# Substitutions in a minibinder against a bacterial DNA repair methyltransferase

The target was a bacterial methylated-DNA--[protein]-cysteine S-methyltransferase.

Target sequence: MSGTVFGAFYDVVRRIPAGSVSTYGQVARLAGMPRSARLVGYAMASCQDPTVPCHRVVDRFGGTKAAFDTFAPGTQRALLEAEGVAFRLDGTVDLEQCLWTPES

Starting binder sequence: HEEREDREEREAAAIQQAKVLATYFVDILLRPKREGGVYPEVSRRLAKTFEELRESAEKKFGDKMKGFLDEKKEQLAQ

Predicted complex (target, then binder):
Amino acid sequence: MSGTVFGAFYDVVRRIPAGSVSTYGQVARLAGMPRSARLVGYAMASCQDPTVPCHRVVDRFGGTKAAFDTFAPGTQRALLEAEGVAFRLDGTVDLEQCLWTPES
Amino acid sequence: HEEREDREEREAAAIQQAKVLATYFVDILLRPKREGGVYPEVSRRLAKTFEELRESAEKKFGDKMKGFLDEKKEQLAQ
């Protein structure tokens, strides 16, 4: 796997419960690297460990990432919907309803 | 020889990514009743998307993915 920076992001992501999502910025802040949201996006797209629910991370508008759809369109959305995540009509996650609120 | 090794590394990473995604699907499909389950229509759409992913990955990677995908299919059929 990648170095300890990606490991810190993955540790945060493992905490996201099914039915909730986080954003790249929130993961970066919780990992102690608040300026690294772009790097979080790269770490999610290149995730090689199925115990890390990388599909639960979306952009700041609730947008899904095309990298998850390489093999089938709508893969990230299908996974999130099956876990109970609500989507708006424009195809973004309803963050008001579904954004993860960790104990901090 | 170096170009072939680079291609093989990229292929291995792509195969692992497909396996990770397939594992997400299987984990959800095996646990629908633990938290009240998912609605039947949502479960059907998930299974359809998984079949599309499986067909795409098997077409692209052939035997390198078939064993893994067959194992997952057997788990779902239990």
């Amino acid at each position: 796997m990648s170095g300890t920076v990606f490991g810190a992001f993955y540790d945060v992501v493992r905490r996201i419960p099914a039915g909730s999502v986080s954003t790249y910025g929130q993961v970066a802040r919780l990992a102690g690297m608040p300026r690294s949201a772009r790097l979080v996006g790269y770490a999610m797209a290149s995730c090689q460990d199925p115990t890390v629910p990388c599909h639960r991370v979306v952009d700041r508008f609730g947008g899904t990432k095309a990298a998850f759809d390489t093999f089938a369109p709508g893969t990230q959305r299908a996974l999130l919907e099956a876990e109970g995540v609500a989507f708006r009509l424009d195809g973004t996650v309803d963050l008001e309803q579904c954004l993860w609120t960790p104990e901090s | 020889h170096e170009e072939r090794e680079d291609r093989e590394e990229r292929e291995a990473a792509a195969i692992q990514q497909a396996k990770v995604l397939a594992t997400y699907f299987v984990d959800i499909l095996l646990r629908p009743k633990r938290e009240g389950g998912v609605y039947p229509e949502v479960s059907r759409r998930l299974a359809k998307t998984f079949e599309e992913l499986r067909e795409s990955a098997e077409k692209k990677f052939g035997d390198k993915m078939k064993g893994f995908l067959d194992e997952k299919k057997e788990q779902l059929a239990q």

All structures and binding effects described here were computed, and none was measured.

## V20E/E52R

According to the prediction, V20E/E52R made the starting binder far worse at holding the target. Binder V20, in helix 1, had rested against target loop residues Q48, D49 and P50, while binder E52, in helix 2, had only grazed target F71, A72 and P73. The variant could not be placed reliably on the target. A carboxylate beside target D49 may have been unfavorable, but the substitutions were not separated. The starting sequence remained the working design.

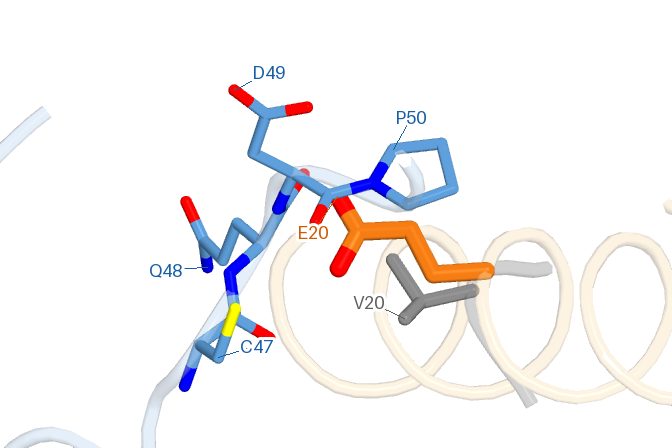
V20E, with the variant laid onto the earlier pose, showing the old side chain in gray, the new one in orange and target C47, Q48, D49 and P50 in blue. In every panel, a dashed line is a polar contact in that particular model; the text goes by what most predictions agree on, which may be fewer bonds.

## L46V/L53W

Relative to the working design, L46V/L53W greatly weakened the predicted association. In binder helix 2, L46 had covered target helix residues A78, L79 and A82, whereas the shorter valine scarcely reached A78 and A82. Binder W53 kept the leucine's contact with target F71 and added A72, but binder A18 lost touch with F71. Poorer filling at position 46 or added bulk at 53 could have been responsible, and neither substitution was kept.

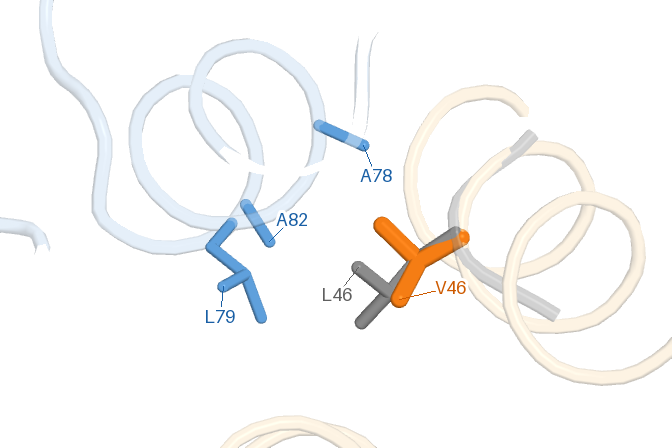
L46V beside target A78, L79 and A82.

## Q17R

Q17R appeared to help binding in the model. The glutamine, in binder helix 1, had only brushed target A45 and A67. Arginine lay against target A45 and hydrogen-bonded to the backbone of M44 and A45, suggesting that a longer hydrogen-bond donor suited the carbonyls of this helix. Binder L21 and V42 also gained contacts with target F71 and E81, respectively. This variant became the working design.

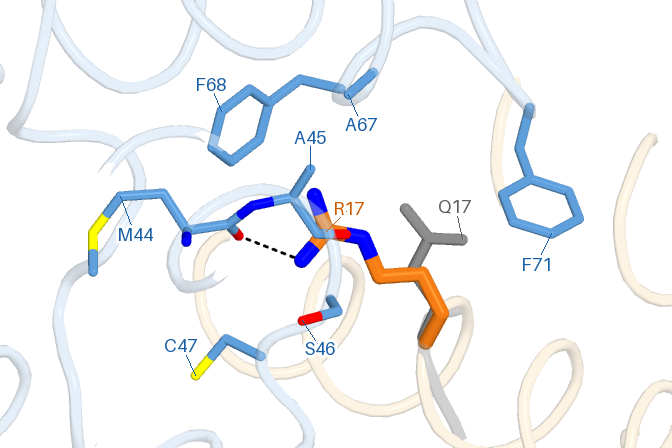
Q17R with nearby target residues, including M44, A45 and A67.

## R17F/Y24L

The R17F/Y24L variant was predicted to bind much less tightly than the working design. Binder F17 met target F68 but could not make the arginine's hydrogen bonds. Binder Y24, also in helix 1, had nestled among target P50, V52, P53, H55 and L79 and hydrogen-bonded to the backbone of V52 and C54; leucine reached only H55 and L79. Binder I28 also lost target L79 and E83. Either substitution could have contributed, and both were discarded.

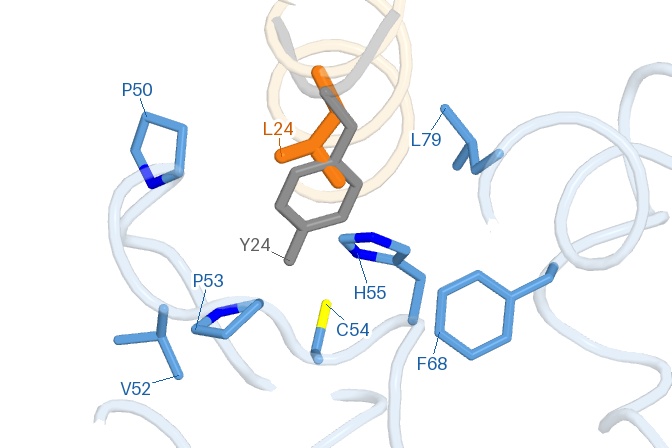
Y24L among target residues including P50, V52, P53, C54, H55 and L79.

## F61N

With F61N, computed binding fell far below that of the working design. The phenylalanine, in binder helix 2, had leaned on target loop residue F71, which asparagine hardly touched. Binder A57 and K60 gained contacts with F71, and K60 hydrogen-bonded to the backbone of target T70, but these apparently could not replace the pairing of aromatic rings. F61 was retained.

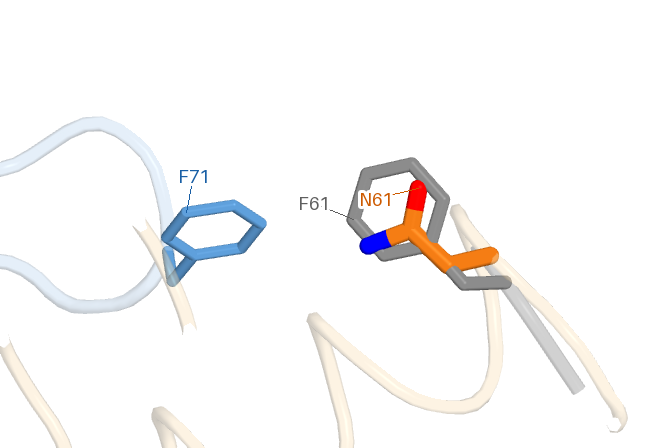
F61N next to target F71.

## Y24I

The prediction indicated that Y24I left the binder much less able to hold the target. Like leucine, isoleucine touched target H55 and L79 but lost the contacts with P50, V52 and P53 and the backbone hydrogen bonds. Because this substitution was made alone, it suggested that a branched aliphatic side chain was a poor replacement for the ring beside this target loop. It was not adopted.

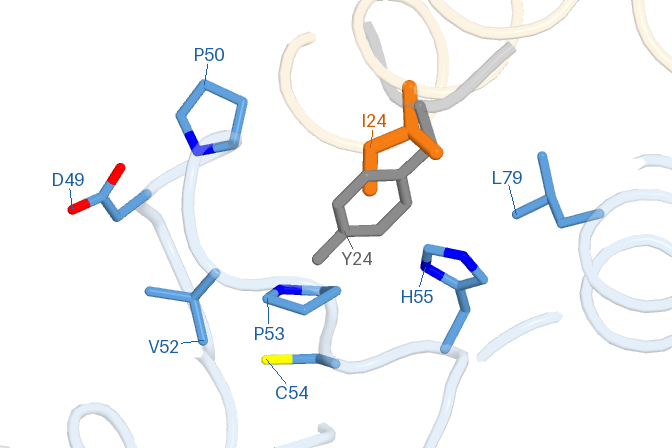
Y24I with target D49, P50, V52, P53, C54, H55 and L79.

## P32N

Compared with the working design, P32N strengthened the modelled association. Neither residue at this position in binder helix 1 made a persistent target contact, and the only change elsewhere was that binder L46 lost target A78. The contacts therefore did not explain the gain, although removing a proline may have relieved strain in the helix. P32N was carried forward with Q17R.

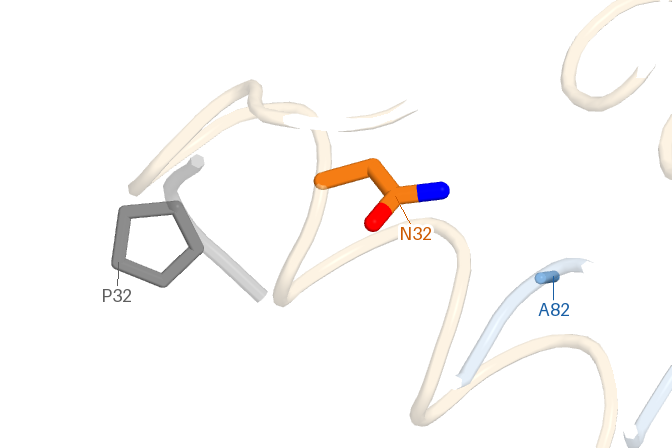
P32N near target A82, with the old binder laid onto the new pose.

## F25M/V42A

In the calculation, F25M/V42A appeared to benefit binding. Binder M25, in helix 1, kept the contacts with target T75 and L79, and binder A42, in helix 2, kept those with target E81 and A82. Elsewhere, binder N32 gained a hydrogen bond to the backbone of target A82, and binder Y39 settled against target E83 and G84, while binder S56 lost its hydrogen bond to the target F71 backbone. The less bulky side chains may have let this end of the binder seat more closely, though neither could be credited alone. Both entered the working design.

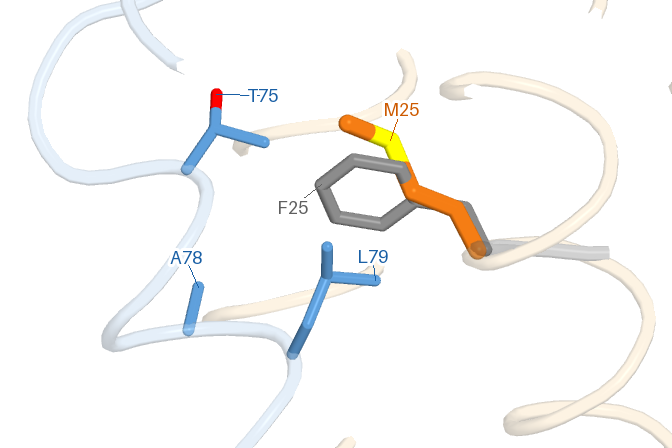
F25M facing target T75, A78 and L79.

## N32S/L53I

The N32S/L53I variant was expected to bind less tightly than the working design. The shorter binder S32 lost the asparagine's hydrogen bond to the backbone of target A82, while binder I53 still touched target F71. The missing bond offered one explanation, but a β-branched residue in helix 2 might also have carried a cost. The pair was set aside.

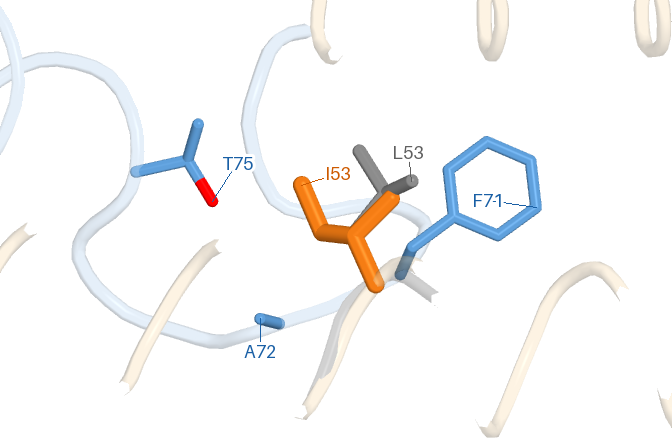
L53I beside target F71, A72 and T75.

## L46F

For L46F, predicted binding was greatly weakened relative to the working design. Phenylalanine contacted target A78, L79 and A82, as leucine had. However, binder M25 lost target T75 and binder N32 lost its hydrogen bond to target A82, and new interactions from binder R45 and S56 did not compensate. The larger ring may have shifted the binder against the target helix. L46 stayed in place.

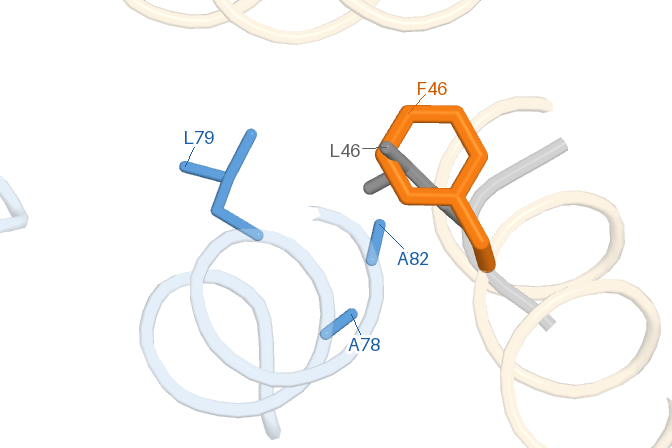
L46F against target A78, L79 and A82.

## Y39W/L46D

According to the model, Y39W/L46D severely impaired the binder's hold on the target. Binder loop residue Y39 had lain against target E83 and G84, and binder L46 against target A78, L79 and A82, but no dependable arrangement emerged for the variant. Burying a charged aspartate on that nonpolar patch would probably be costly, although the tryptophan's effect was not isolated. Neither substitution was retained.

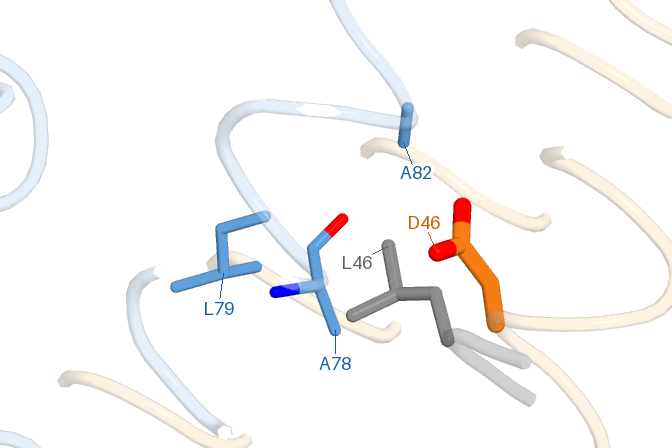
L46D with target A78, L79 and A82.

## Q16E/E71D

Relative to the working design, Q16E/E71D left the predicted association essentially unaltered. In binder helix 1, E16 stayed against target Q48 but lost the glutamine's hydrogen bond to its backbone, which suggested that the bond was dispensable. Binder position 71, in helix 3, had no lasting target contact with either side chain. The working design was unchanged.

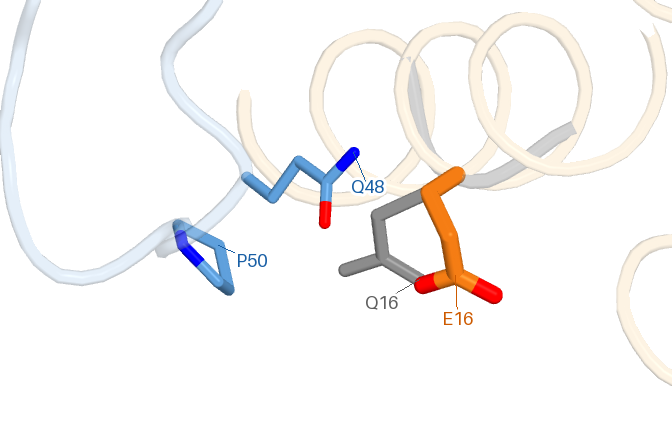
Q16E near target Q48 and P50.

## Y39R

Y39R seemed not to matter for computed binding. Arginine preserved this binder loop's contacts with target E83 and G84 and added a hydrogen bond to the backbone of target A82. The cost of ordering a flexible side chain may have offset the new bond. The substitution was not carried forward.

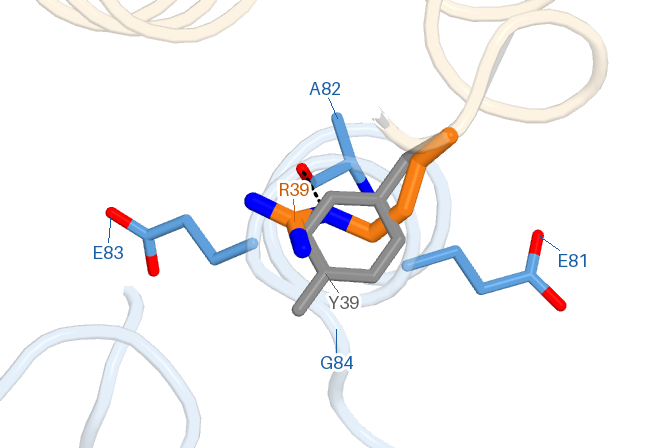
Y39R alongside target E81, A82, E83 and G84.

## Y24F

The Y24F variant was predicted to bind about as tightly as the working design. Phenylalanine remained against target P50, V52, P53 and H55, giving up L79 and the hydrogen bonds to the V52 and C54 backbone. Binder V20 and L21 picked up target D49 and T75, respectively. The tyrosine hydroxyl thus appeared to add little while the ring was present. The working design kept Y24.

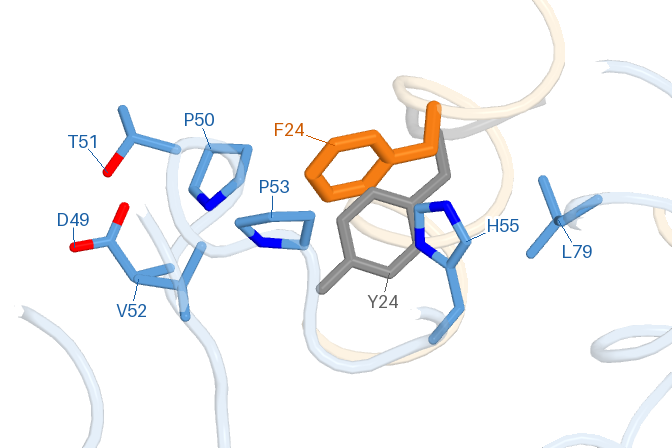
Y24F among target residues including P50, V52, P53, H55 and L79.

## A14Y

With A14Y, modelled binding was about unchanged from the working design. Alanine and tyrosine at this site in binder helix 1 both made only glancing contact with target F71. The position probably lay too far toward the rim of the interface for a larger side chain to matter, and alanine was kept.

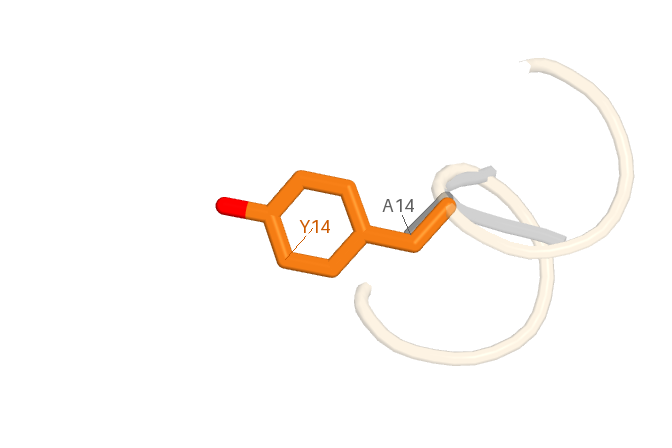
A14Y, with no target residue close enough to be drawn.

## L21I

By the prediction, L21I made the binder neither appreciably better nor worse at holding the target. Both isomers reached from binder helix 1 to target F68, and binder V20 gained a contact with target D49. Either hydrophobic shape apparently suited the target's aromatic ring. L21 was retained.

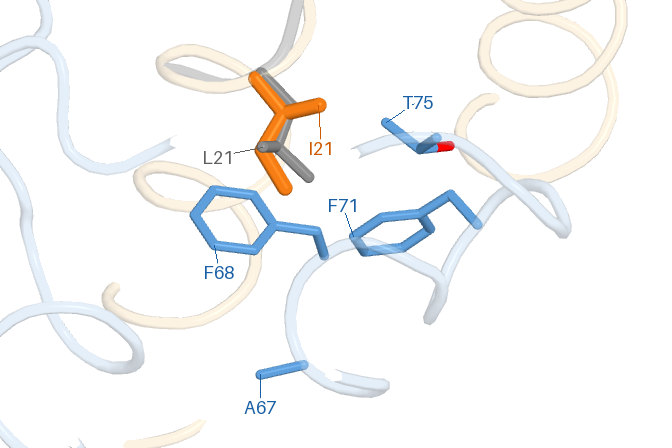
L21I with target A67, F68, F71 and T75.

## V20D/F61S

Against the working design, V20D/F61S sharply weakened the computed association. Binder D20 kept target P50 but lost Q48, and binder S61 no longer engaged target F71. Binder Q16 also lost its interactions with target Q48, and binder R17 its hydrogen bond to target M44, although other contacts formed. The result echoed both F61N and V20E/E52R, but an acid at position 20 was never examined alone. Both substitutions were rejected.

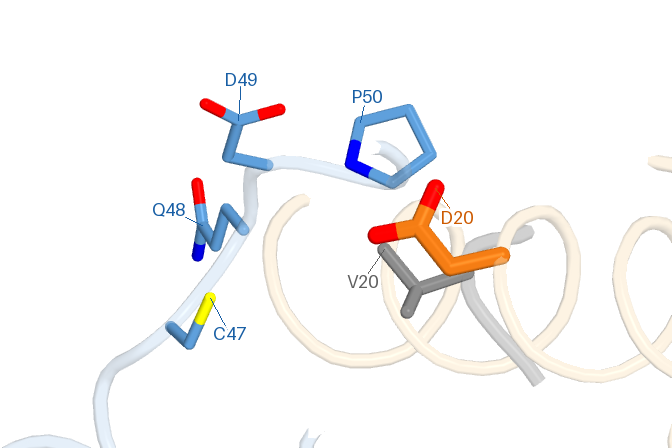
V20D beside target C47, Q48, D49 and P50.

## Y24A/L53F

Y24A/L53F seemed to have little net effect on predicted binding. Binder A24 lost the tyrosine's hydrogen bonds and only skimmed target H55 and L79, while binder F53 maintained contact with target F71. Among other shifts, binder R17 moved from target M44 and A45 to S46, and binder S56 regained its hydrogen bond to the target F71 backbone. Given the large penalty for Y24I, the contacts did not explain this tolerance. F53 may have compensated, or alanine may have been easier to accommodate than a branched side chain. The pair was not adopted.

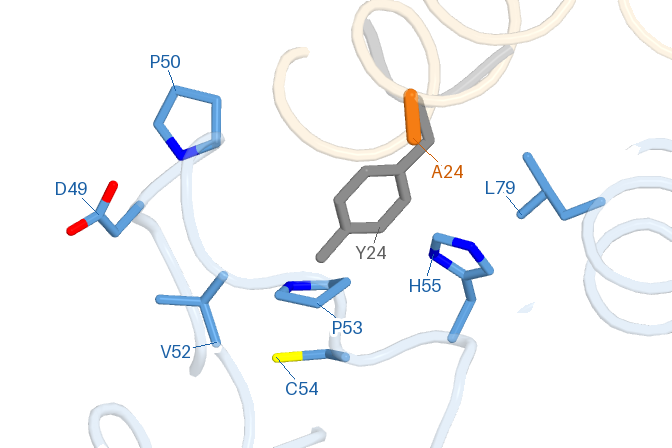
Y24A with target D49, P50, V52, P53, C54, H55 and L79.

## R17Q/L53H

The R17Q/L53H variant was computed to bind roughly as tightly as the working design. Binder Q17 hydrogen-bonded to the backbone of target A45, whereas arginine had bonded to M44 and rested on A45. Binder H53 stayed against target F71, joined by binder A57, while binder M25 lost target T75. Since Q17R alone had helped earlier, histidine may have offset its reversal, or the glutamine's new bond may have sufficed. Neither substitution was kept.

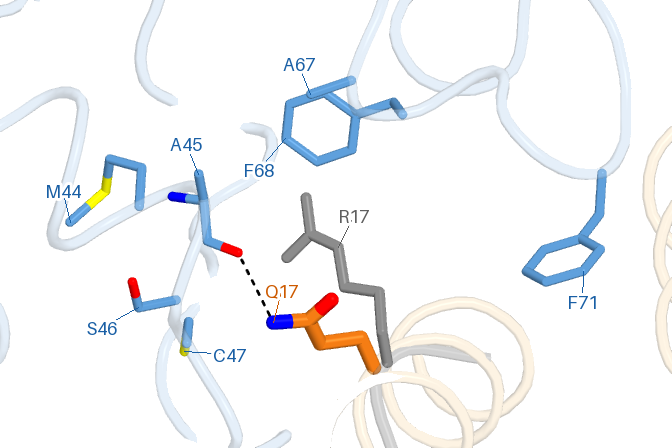
R17Q with surrounding target residues, including M44, A45 and F71.

## The Q17R/F25M/P32N/V42A design

The best design overall carried Q17R/F25M/P32N/V42A. It was predicted to bind far better than the starting binder, and its interface was modelled with confidence.

Final binder sequence: HEEREDREEREAAAIQRAKVLATYMVDILLRNKREGGVYPEASRRLAKTFEELRESAEKKFGDKMKGFLDEKKEQLAQ

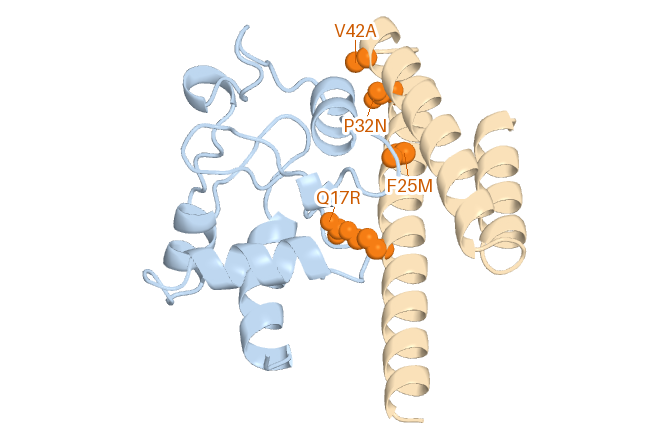
The final complex, with the target in pale blue, the binder in pale orange and the Q17R/F25M/P32N/V42A side chains as orange spheres.

## What the predictions favored

The predictions favored well-fitted hydrophobic side chains on the target helix bearing T75, A78, L79 and A82, which was covered by binder M25, I28, A42, L46 and T49. Leucine suited position 46: phenylalanine alone was strongly disfavored, as were pairs containing valine or aspartate. Methionine at 25 and alanine at 42 were favored together.

Target F71 was surrounded by binder A18, L53, S56 and F61. Phenylalanine was preferred over small polar residues at 61. Position 53 accepted phenylalanine or histidine, whereas variants with tryptophan or isoleucine fared worse, always alongside another substitution. Nearby, target F68 accepted leucine or isoleucine at binder position 21.

Along the target loop from Q48 to H55, the models supported valine at binder position 20 and tyrosine or phenylalanine at 24, although alanine at 24 was tolerated together with L53F. At the edges, they favored binder R17 and N32, both of which hydrogen-bonded to the target backbone in the final design, while binder positions 14, 16 and 39 each tolerated a change. The predictions argued against proline at 32, branched aliphatic residues at 24, loss of the ring at 61, altered size or charge at 46 and, less certainly, acidic residues at 20.